Interviewer: The target is a response regulator receiver protein from Thermosphaera aggregans, or possibly one domain of it: MVGNNIIVVTVGKGWVSSLASSEKLLVYDMDSRKILAEIPSPGINIDVLEDLLDEYDASILVSTSIPEESILAIEEGGVKIHIVKPVKLEEFLENL

The starting binder is a nanobody: QVQLQESGGGLVQAGGSLRLSCAASGSISGIQWVGWYRQAPGKEREFVAAINTGGRALYADSVKGRFTISRDNAKNTVYLQMNSLKPEDTAVYYCAVPGSFTGPDVYWGQGTQVTVSS

This is the structural model for those sequences.
């Protein structure tokens, strides 16, 4: 059985960012260590975010913050929310 | 590097239509997702729509059923057809192409003003 280990990272100005201030979403495959997609961030349009998470079969959403009212909807979709401190994207990916 | 130029904005009465174009200086055929954003005075830039290479389009709730995003990879152009315009659609509209890992996060155009009068 082939499992997916796909994470989505909210990115702004070269850093892992909050969802609200993000400029793009980075879809990253932890197994192959490859960037699968770079997507214009939907920001707080949570329905769009959920559609994208589902499309890529993402298991984890990485961000510095997620609006409180959105957390339950995201987690009900089967996506784990992983909150990190601000860090440069390159450094984050290198330390995975 | 991709350079983006929006056009097609203007002044229109509520209920009217406009079609925005975004011409890219480089090929967009290999760019999986391309999008449109807008920024109204005093507000943050917000997502409007995005489209992938397969033609799957995503829309913010505020524009669903009224706006249509499309792309013509042969012409390196992305379009936003805006119908049933409302005063709250008044904003500067930007097309957006996600940048590579080592470049800027997103390449933005200069924007085109859309003003919807009541």
């Amino acid at each position: 059985m082939v499992g997916n280990n796909i994470i989505v990272v909210t990115v702004g100005k070269g850093w892992v960012s909050s969802l609200a201030s993000s400029e793009k979403l980075l879809v990253y495959d932890m197994d192959s260590r490859k960037i699968l997609a770079e997507i214009p961030s939907p920001g707080i349009n949570i329905d769009v975010l959920e559609d994208l998470l589902d499309e890529y079969d993402a298991s984890i959403l990485v961000s510095t913050s997620i609006p409180e009212e959105s957390i339950l909807a995201i987690e009900e979709g089967g996506v784990k929310i992983h909150i990190v401190k601000p860090v440069k994207l390159e450094e984050f990916l290198e330390n995975l | 590097q991709v350079q983006l130029q929006e056009s097609g904005g203007g002044l229109v009465q509520a209920g009217g239509s406009l079609r925005l174009s975004c011409a890219a200086s480089g090929s967009i055929s290999g760019i999986q997702w391309v999008g449109w954003y807008r920024q109204a005075p005093g507000k943050e830039r917000e997502f409007v729509a995005a489209i992938n290479t397969g033609g799957r389009a995503l829309y913010a709730d505020s524009v669903k059923g009224r706006f249509t995003i499309s792309r013509d990879n042969a012409k390196n152009t992305v379009y936003l057809q805006m119908n049933s315009l409302k005063p709250e659609d008044t904003a500067v509209y930007y097309c957006a192409v996600p940048g590579s890992f080592t470049g800027p996060d997103v390449y933005w155009g200069q924007g085109t003003q859309v003003t919807v009068s009541s």

Where does it sit?

Designer: It covers the target strand around I39 and P40, with neighboring loops and helices. Numbering is sequential along each chain. All structures and binding outcomes here are computed, not measured.

Interviewer: The first trial is S100T. Binder S100, in CDR3, grazes target K24 and E38. What happens?

Designer: Predicted binding is essentially unchanged, so the starting design remains the parent, meaning the best so far. Threonine only brushes target E38, probably giving its extra methyl little to do.

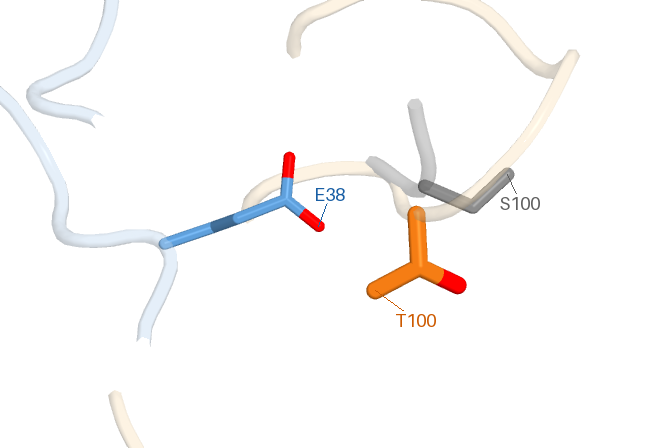
S100T beside target E38, with the old side chain gray, the new one orange and target residues blue. Only one of the repeated predictions is pictured each time, with dashes for its possible hydrogen bonds; a bond that most other predictions lack is treated as absent in the text.

Interviewer: What about T53S, at a CDR2 position with no consistent target contact?

Designer: Predicted binding is improved, and this becomes the parent. Serine makes no lasting contact either. Binder A50 now rests on target P40, while binder W33 loses its hydrogen bond to target Y56, so any benefit seems indirect.

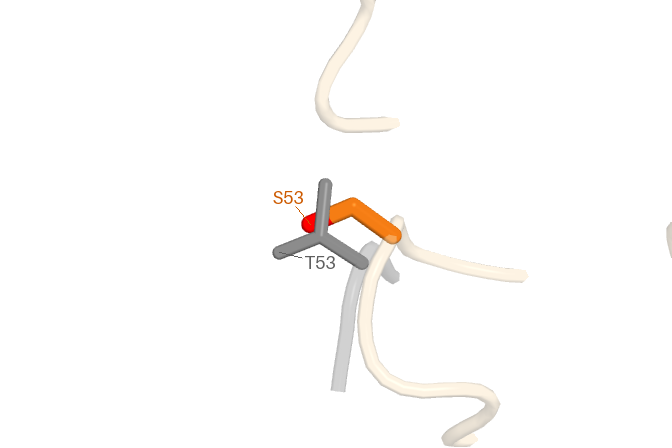
T53S, with no target residue near enough to draw.

Interviewer: G35D/S100T changes G35 in CDR1, which brushes target P40, and S100, which brushes target E38. How does it fare?

Designer: It is far inferior by the score, and no reliable bound arrangement emerges. Since S100T alone was neutral earlier, suspicion falls on aspartate, which may force a charge into a tight space.

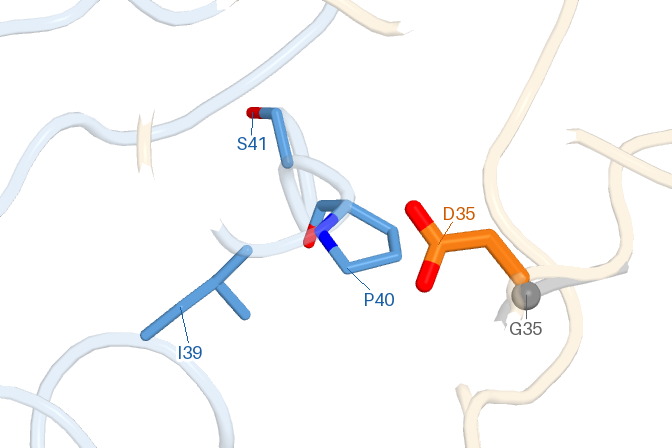
G35D laid onto the parent's pose, with target I39, P40 and S41.

Interviewer: And W33V/S100R? Binder W33, in CDR1, lies against target I39, P40 and L52, while S100 skims target E38.

Designer: The pair is computed to be highly unfavorable, and the binder cannot be placed with confidence. Valine may be too small to replace tryptophan's broad surface, but arginine could also contribute.

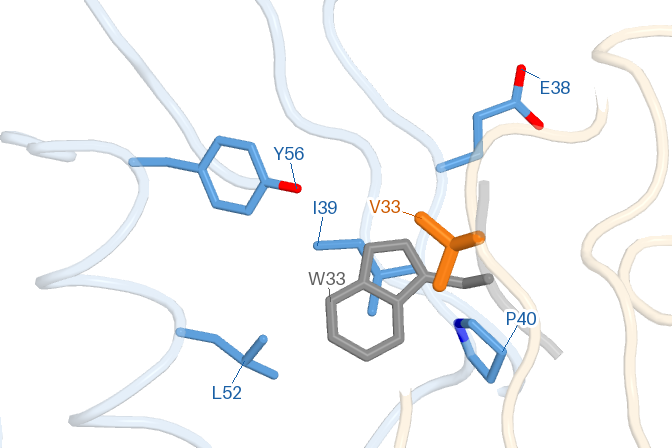
W33V near target I39, P40, L52 and Y56.

Interviewer: In this parent, D105 of CDR3 lightly contacts target G14 and K24. What does D105V do?

Designer: Predicted affinity is lower. Valine settles against target K13 and K24, but those positive lysines probably suit a carboxylate better than a hydrocarbon.

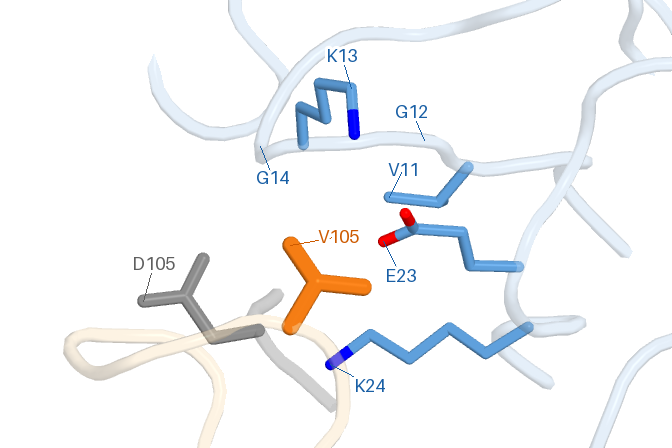
D105V among target K13, G14, E23 and K24.

Interviewer: How does S100T alone do on the T53S parent, where the serine grazes target E38?

Designer: It is about level by the score and is not kept. Threonine skims target K24 and E38, apparently too lightly to matter.

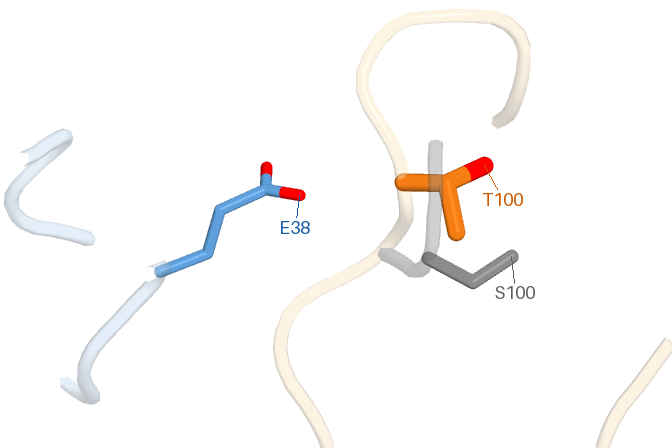
S100T next to target E38.

Interviewer: What if G35H replaces the glycine just touching target P40?

Designer: Predicted binding is greatly reduced, with no dependable pose. Glycine has no side chain, so the histidine ring may simply lack room.

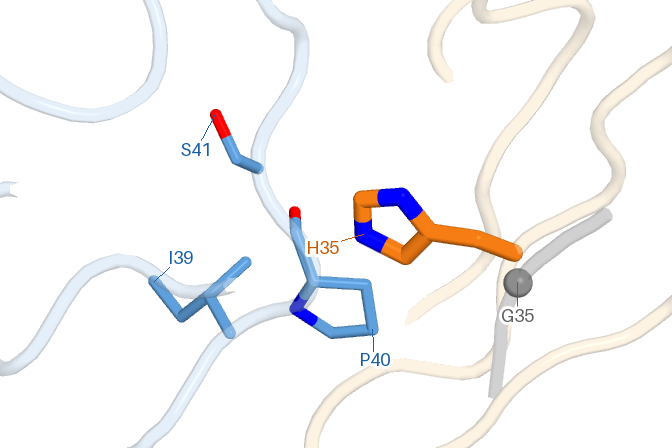
G35H with target I39, P40 and S41.

Interviewer: R56V/L58A edits CDR2. Binder R56 forms a salt bridge with target E55, and binder L58 nestles against target V48 and L52. The result?

Designer: It underperforms badly in silico. Valine scarcely reaches target E55, and alanine scarcely reaches target V48. Losing both charge pairing and hydrophobic packing likely outweighs the contacts gained elsewhere, though each edit's share is unknown.

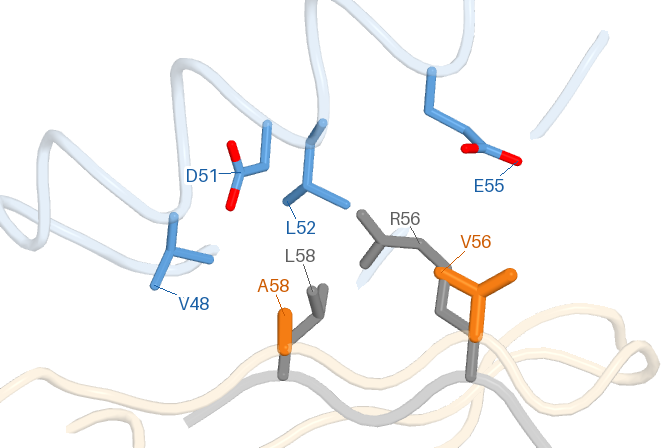
R56V/L58A facing target V48, D51, L52 and E55.

Interviewer: And R56Q alone, changing that same partner of target E55?

Designer: Predicted binding is reduced. Glutamine hydrogen-bonds to E55, but the salt bridge is gone, as is binder A50's contact with target P40. A neutral amide seems an incomplete substitute for a positive charge here.

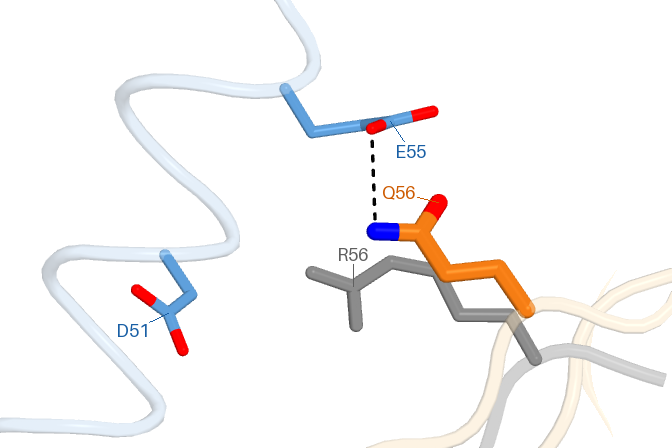
R56Q near target D51 and E55.

Interviewer: G35M returns to the glycine grazing target P40. How does methionine do?

Designer: Predicted affinity is much lower. Methionine packs against P40, but binder W33 and A50 lose their contacts with it, even as new ones form elsewhere. Acidic, aromatic and hydrophobic replacements have all fared poorly, suggesting that the problem is space.

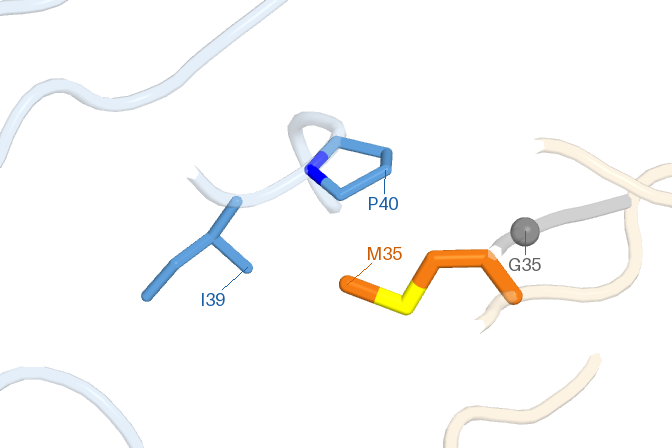
G35M beside target I39 and P40.

Interviewer: Binder P98, in CDR3, lies along target E38, I39 and P40. What comes of P98K?

Designer: It is computed to be strongly unfavorable, leaving no trustworthy pose. Lysine might seem a match for target E38, but proline's compact ring and constrained backbone probably matter more.

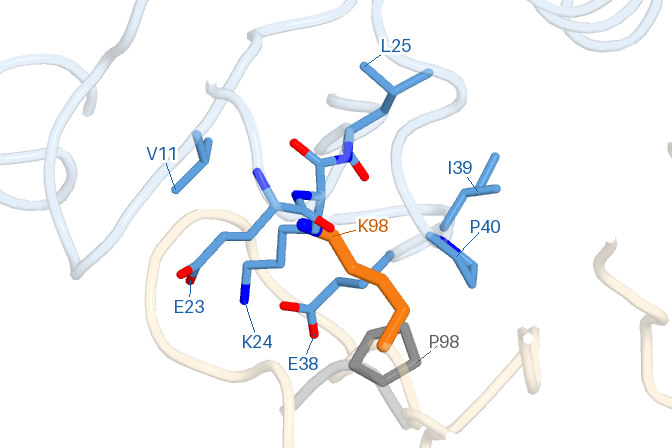
P98K laid onto the parent's pose, near target K24, E38, I39 and P40.

Interviewer: G99S/G103D is also in CDR3. G99 brushes target K24 and E38, and G103 has no regular contact. What is the outcome?

Designer: It outperforms the parent in silico, and both edits carry forward with T53S. The backbone of binder S99 hydrogen-bonds to target K24, as glycine's did in the starting design, while D103 makes no steady contact. Replacing flexible glycines may stabilize the loop, but neither edit can be credited alone.

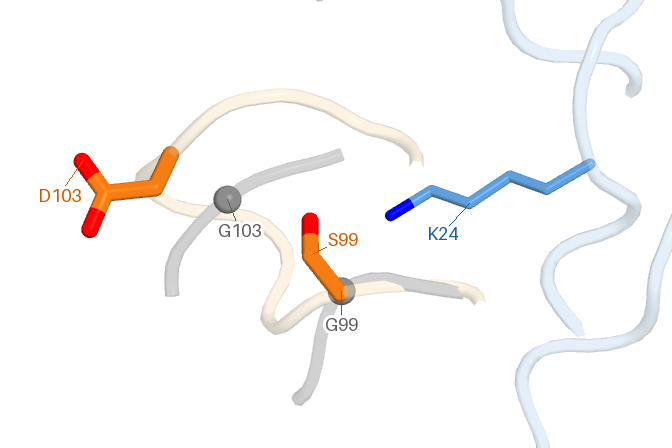
G99S/G103D with target K24.

Interviewer: V106 in CDR3 rests against target E23. What does V106L do?

Designer: It is inferior by the score. Leucine keeps that contact, but the salt bridge from binder framework residue R45 to E23 disappears. The longer side chain may disturb that pairing.

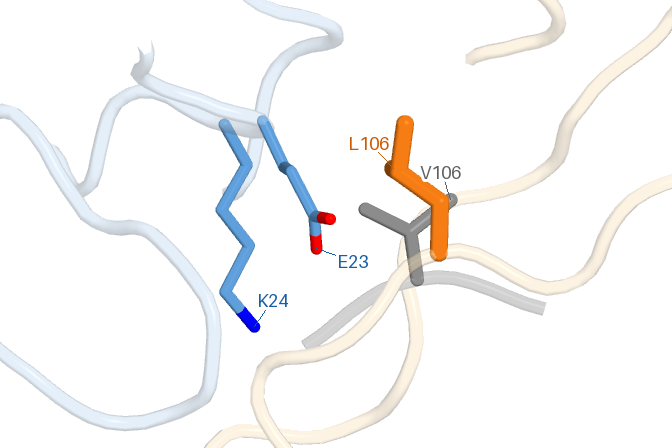
V106L beside target E23 and K24.

Interviewer: And S100T/V106L, with S100 skimming target K24 and E38, and V106 against target E23?

Designer: Predicted binding is reduced. The new residues still meet target E38 and E23, and binder F101 gains a backbone hydrogen bond to E38. However, binder R45 again loses its bridge, which points to leucine.

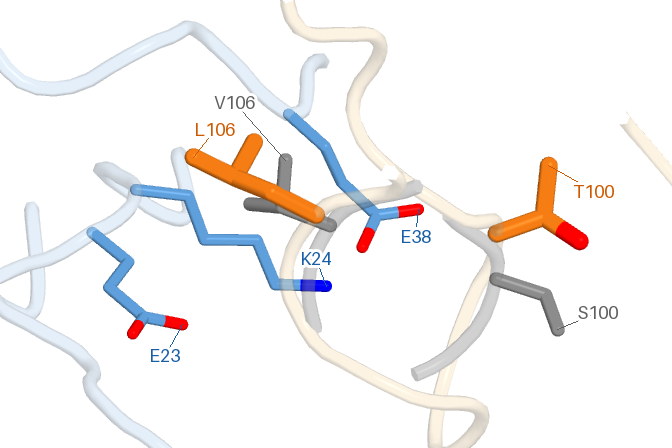
S100T/V106L with target E23, K24 and E38.

Interviewer: V34I/V106L pairs that edit beside target E23 with one at V34, a CDR1 residue grazing target P40. How does it compare?

Designer: It underperforms in silico. Both positions keep their contacts, and binder Q32 and W33 gain some. Binder R45's bridge and A50's packing are lost, so leucine remains a plausible cause, with isoleucine's role unresolved.

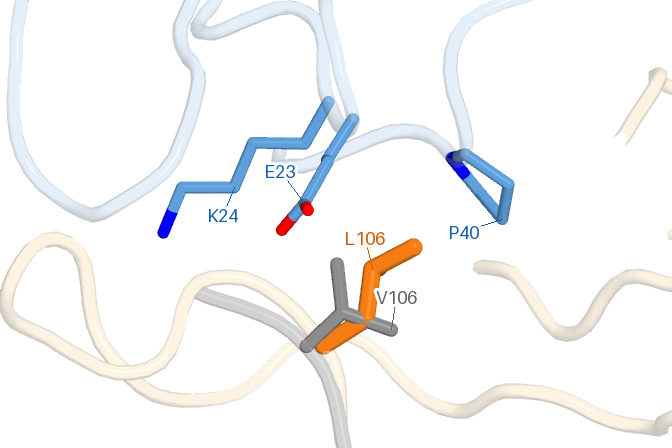
V106L with target E23, K24 and P40.

Interviewer: What about S100T alone on this parent, where serine lightly touches target K24 and E38?

Designer: Predicted binding is about unchanged, and the parent stays. Threonine grazes target E38. Binder F101 loses packing with target I35, L89 and E90, while binder T102 reaches L89 and new backbone hydrogen bonds form to target K24. These shifts may cancel out.

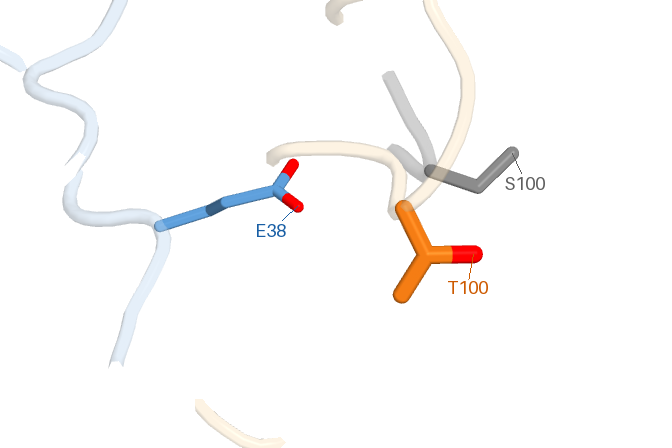
S100T near target E38.

Interviewer: In W33Y/S100P, the tryptophan sits on target I39 and P40, and the serine skims target K24 and E38. What follows?

Designer: Predicted affinity is far lower. Tyrosine keeps that packing, adds target L52 and hydrogen-bonds to target E55, while proline retains the light contacts. Yet binder R45's bridge and A50's packing vanish. Proline may distort CDR3, or tyrosine may shift the binder; this pair cannot distinguish the two.

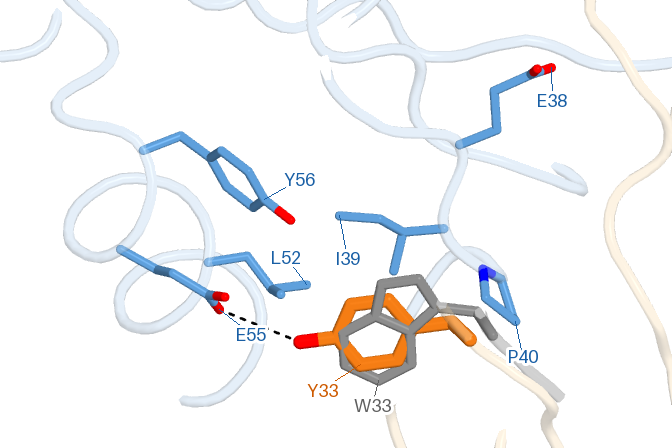
W33Y among target I39, P40, L52 and E55.

Interviewer: And W33I/F101V? W33 covers target I39 and P40, while F101, in CDR3, contacts target I35, L89, E90 and L93.

Designer: Predicted binding is sharply reduced, and no convincing complex forms. Shrinking both aromatic residues probably removes too much hydrophobic surface, although their effects are not separated.

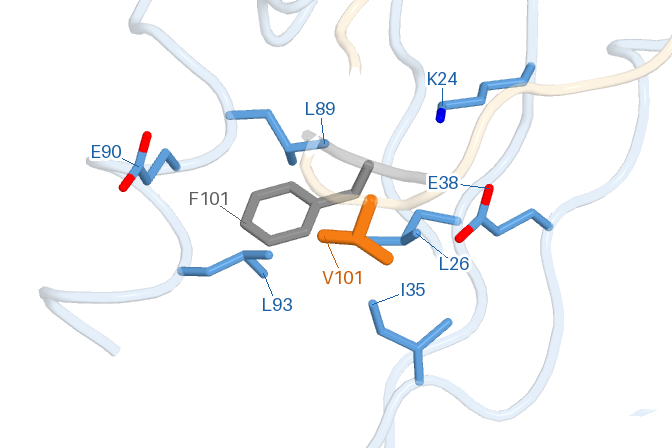
F101V near target I35, L89, E90 and L93.

Interviewer: Which design is best overall?

Designer: The one carrying T53S/G99S/G103D, which is far superior to the start by the score: QVQLQESGGGLVQAGGSLRLSCAASGSISGIQWVGWYRQAPGKEREFVAAINSGGRALYADSVKGRFTISRDNAKNTVYLQMNSLKPEDTAVYYCAVPSSFTDPDVYWGQGTQVTVSS

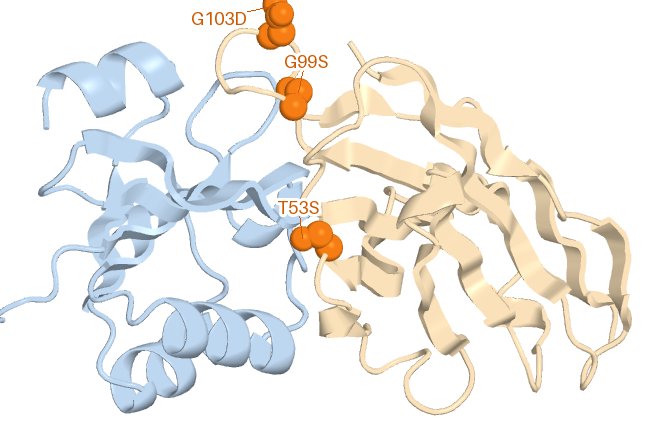
The whole final complex, with the target pale blue, the binder pale orange and side chains that differ from the start as orange spheres.

Interviewer: So what does this target want from a binder?

Designer: The predictions favor a close fit around target I39 to P42, supplied by the binder's aromatic W33, Y37 and F47, compact P98 and A50, and glycine at 35. Hydrophobic binder L58 meets target V48 and L52, and binder F101 covers the patch around target L89 and L93.

They also favor complementary charges: binder R56 with target E55, binder R45 with target E23, and binder D105 with target K24. Serine is preferred at binder position 53, as is the S99 and D103 pair, while position 100 accepts serine or threonine.

On the binder, they argue against adding a side chain at 35, putting lysine at 98 or leucine at 106, and removing the charge at 56 or 105. Replacing W33, L58 or F101 also looks risky, though that evidence comes only from paired edits.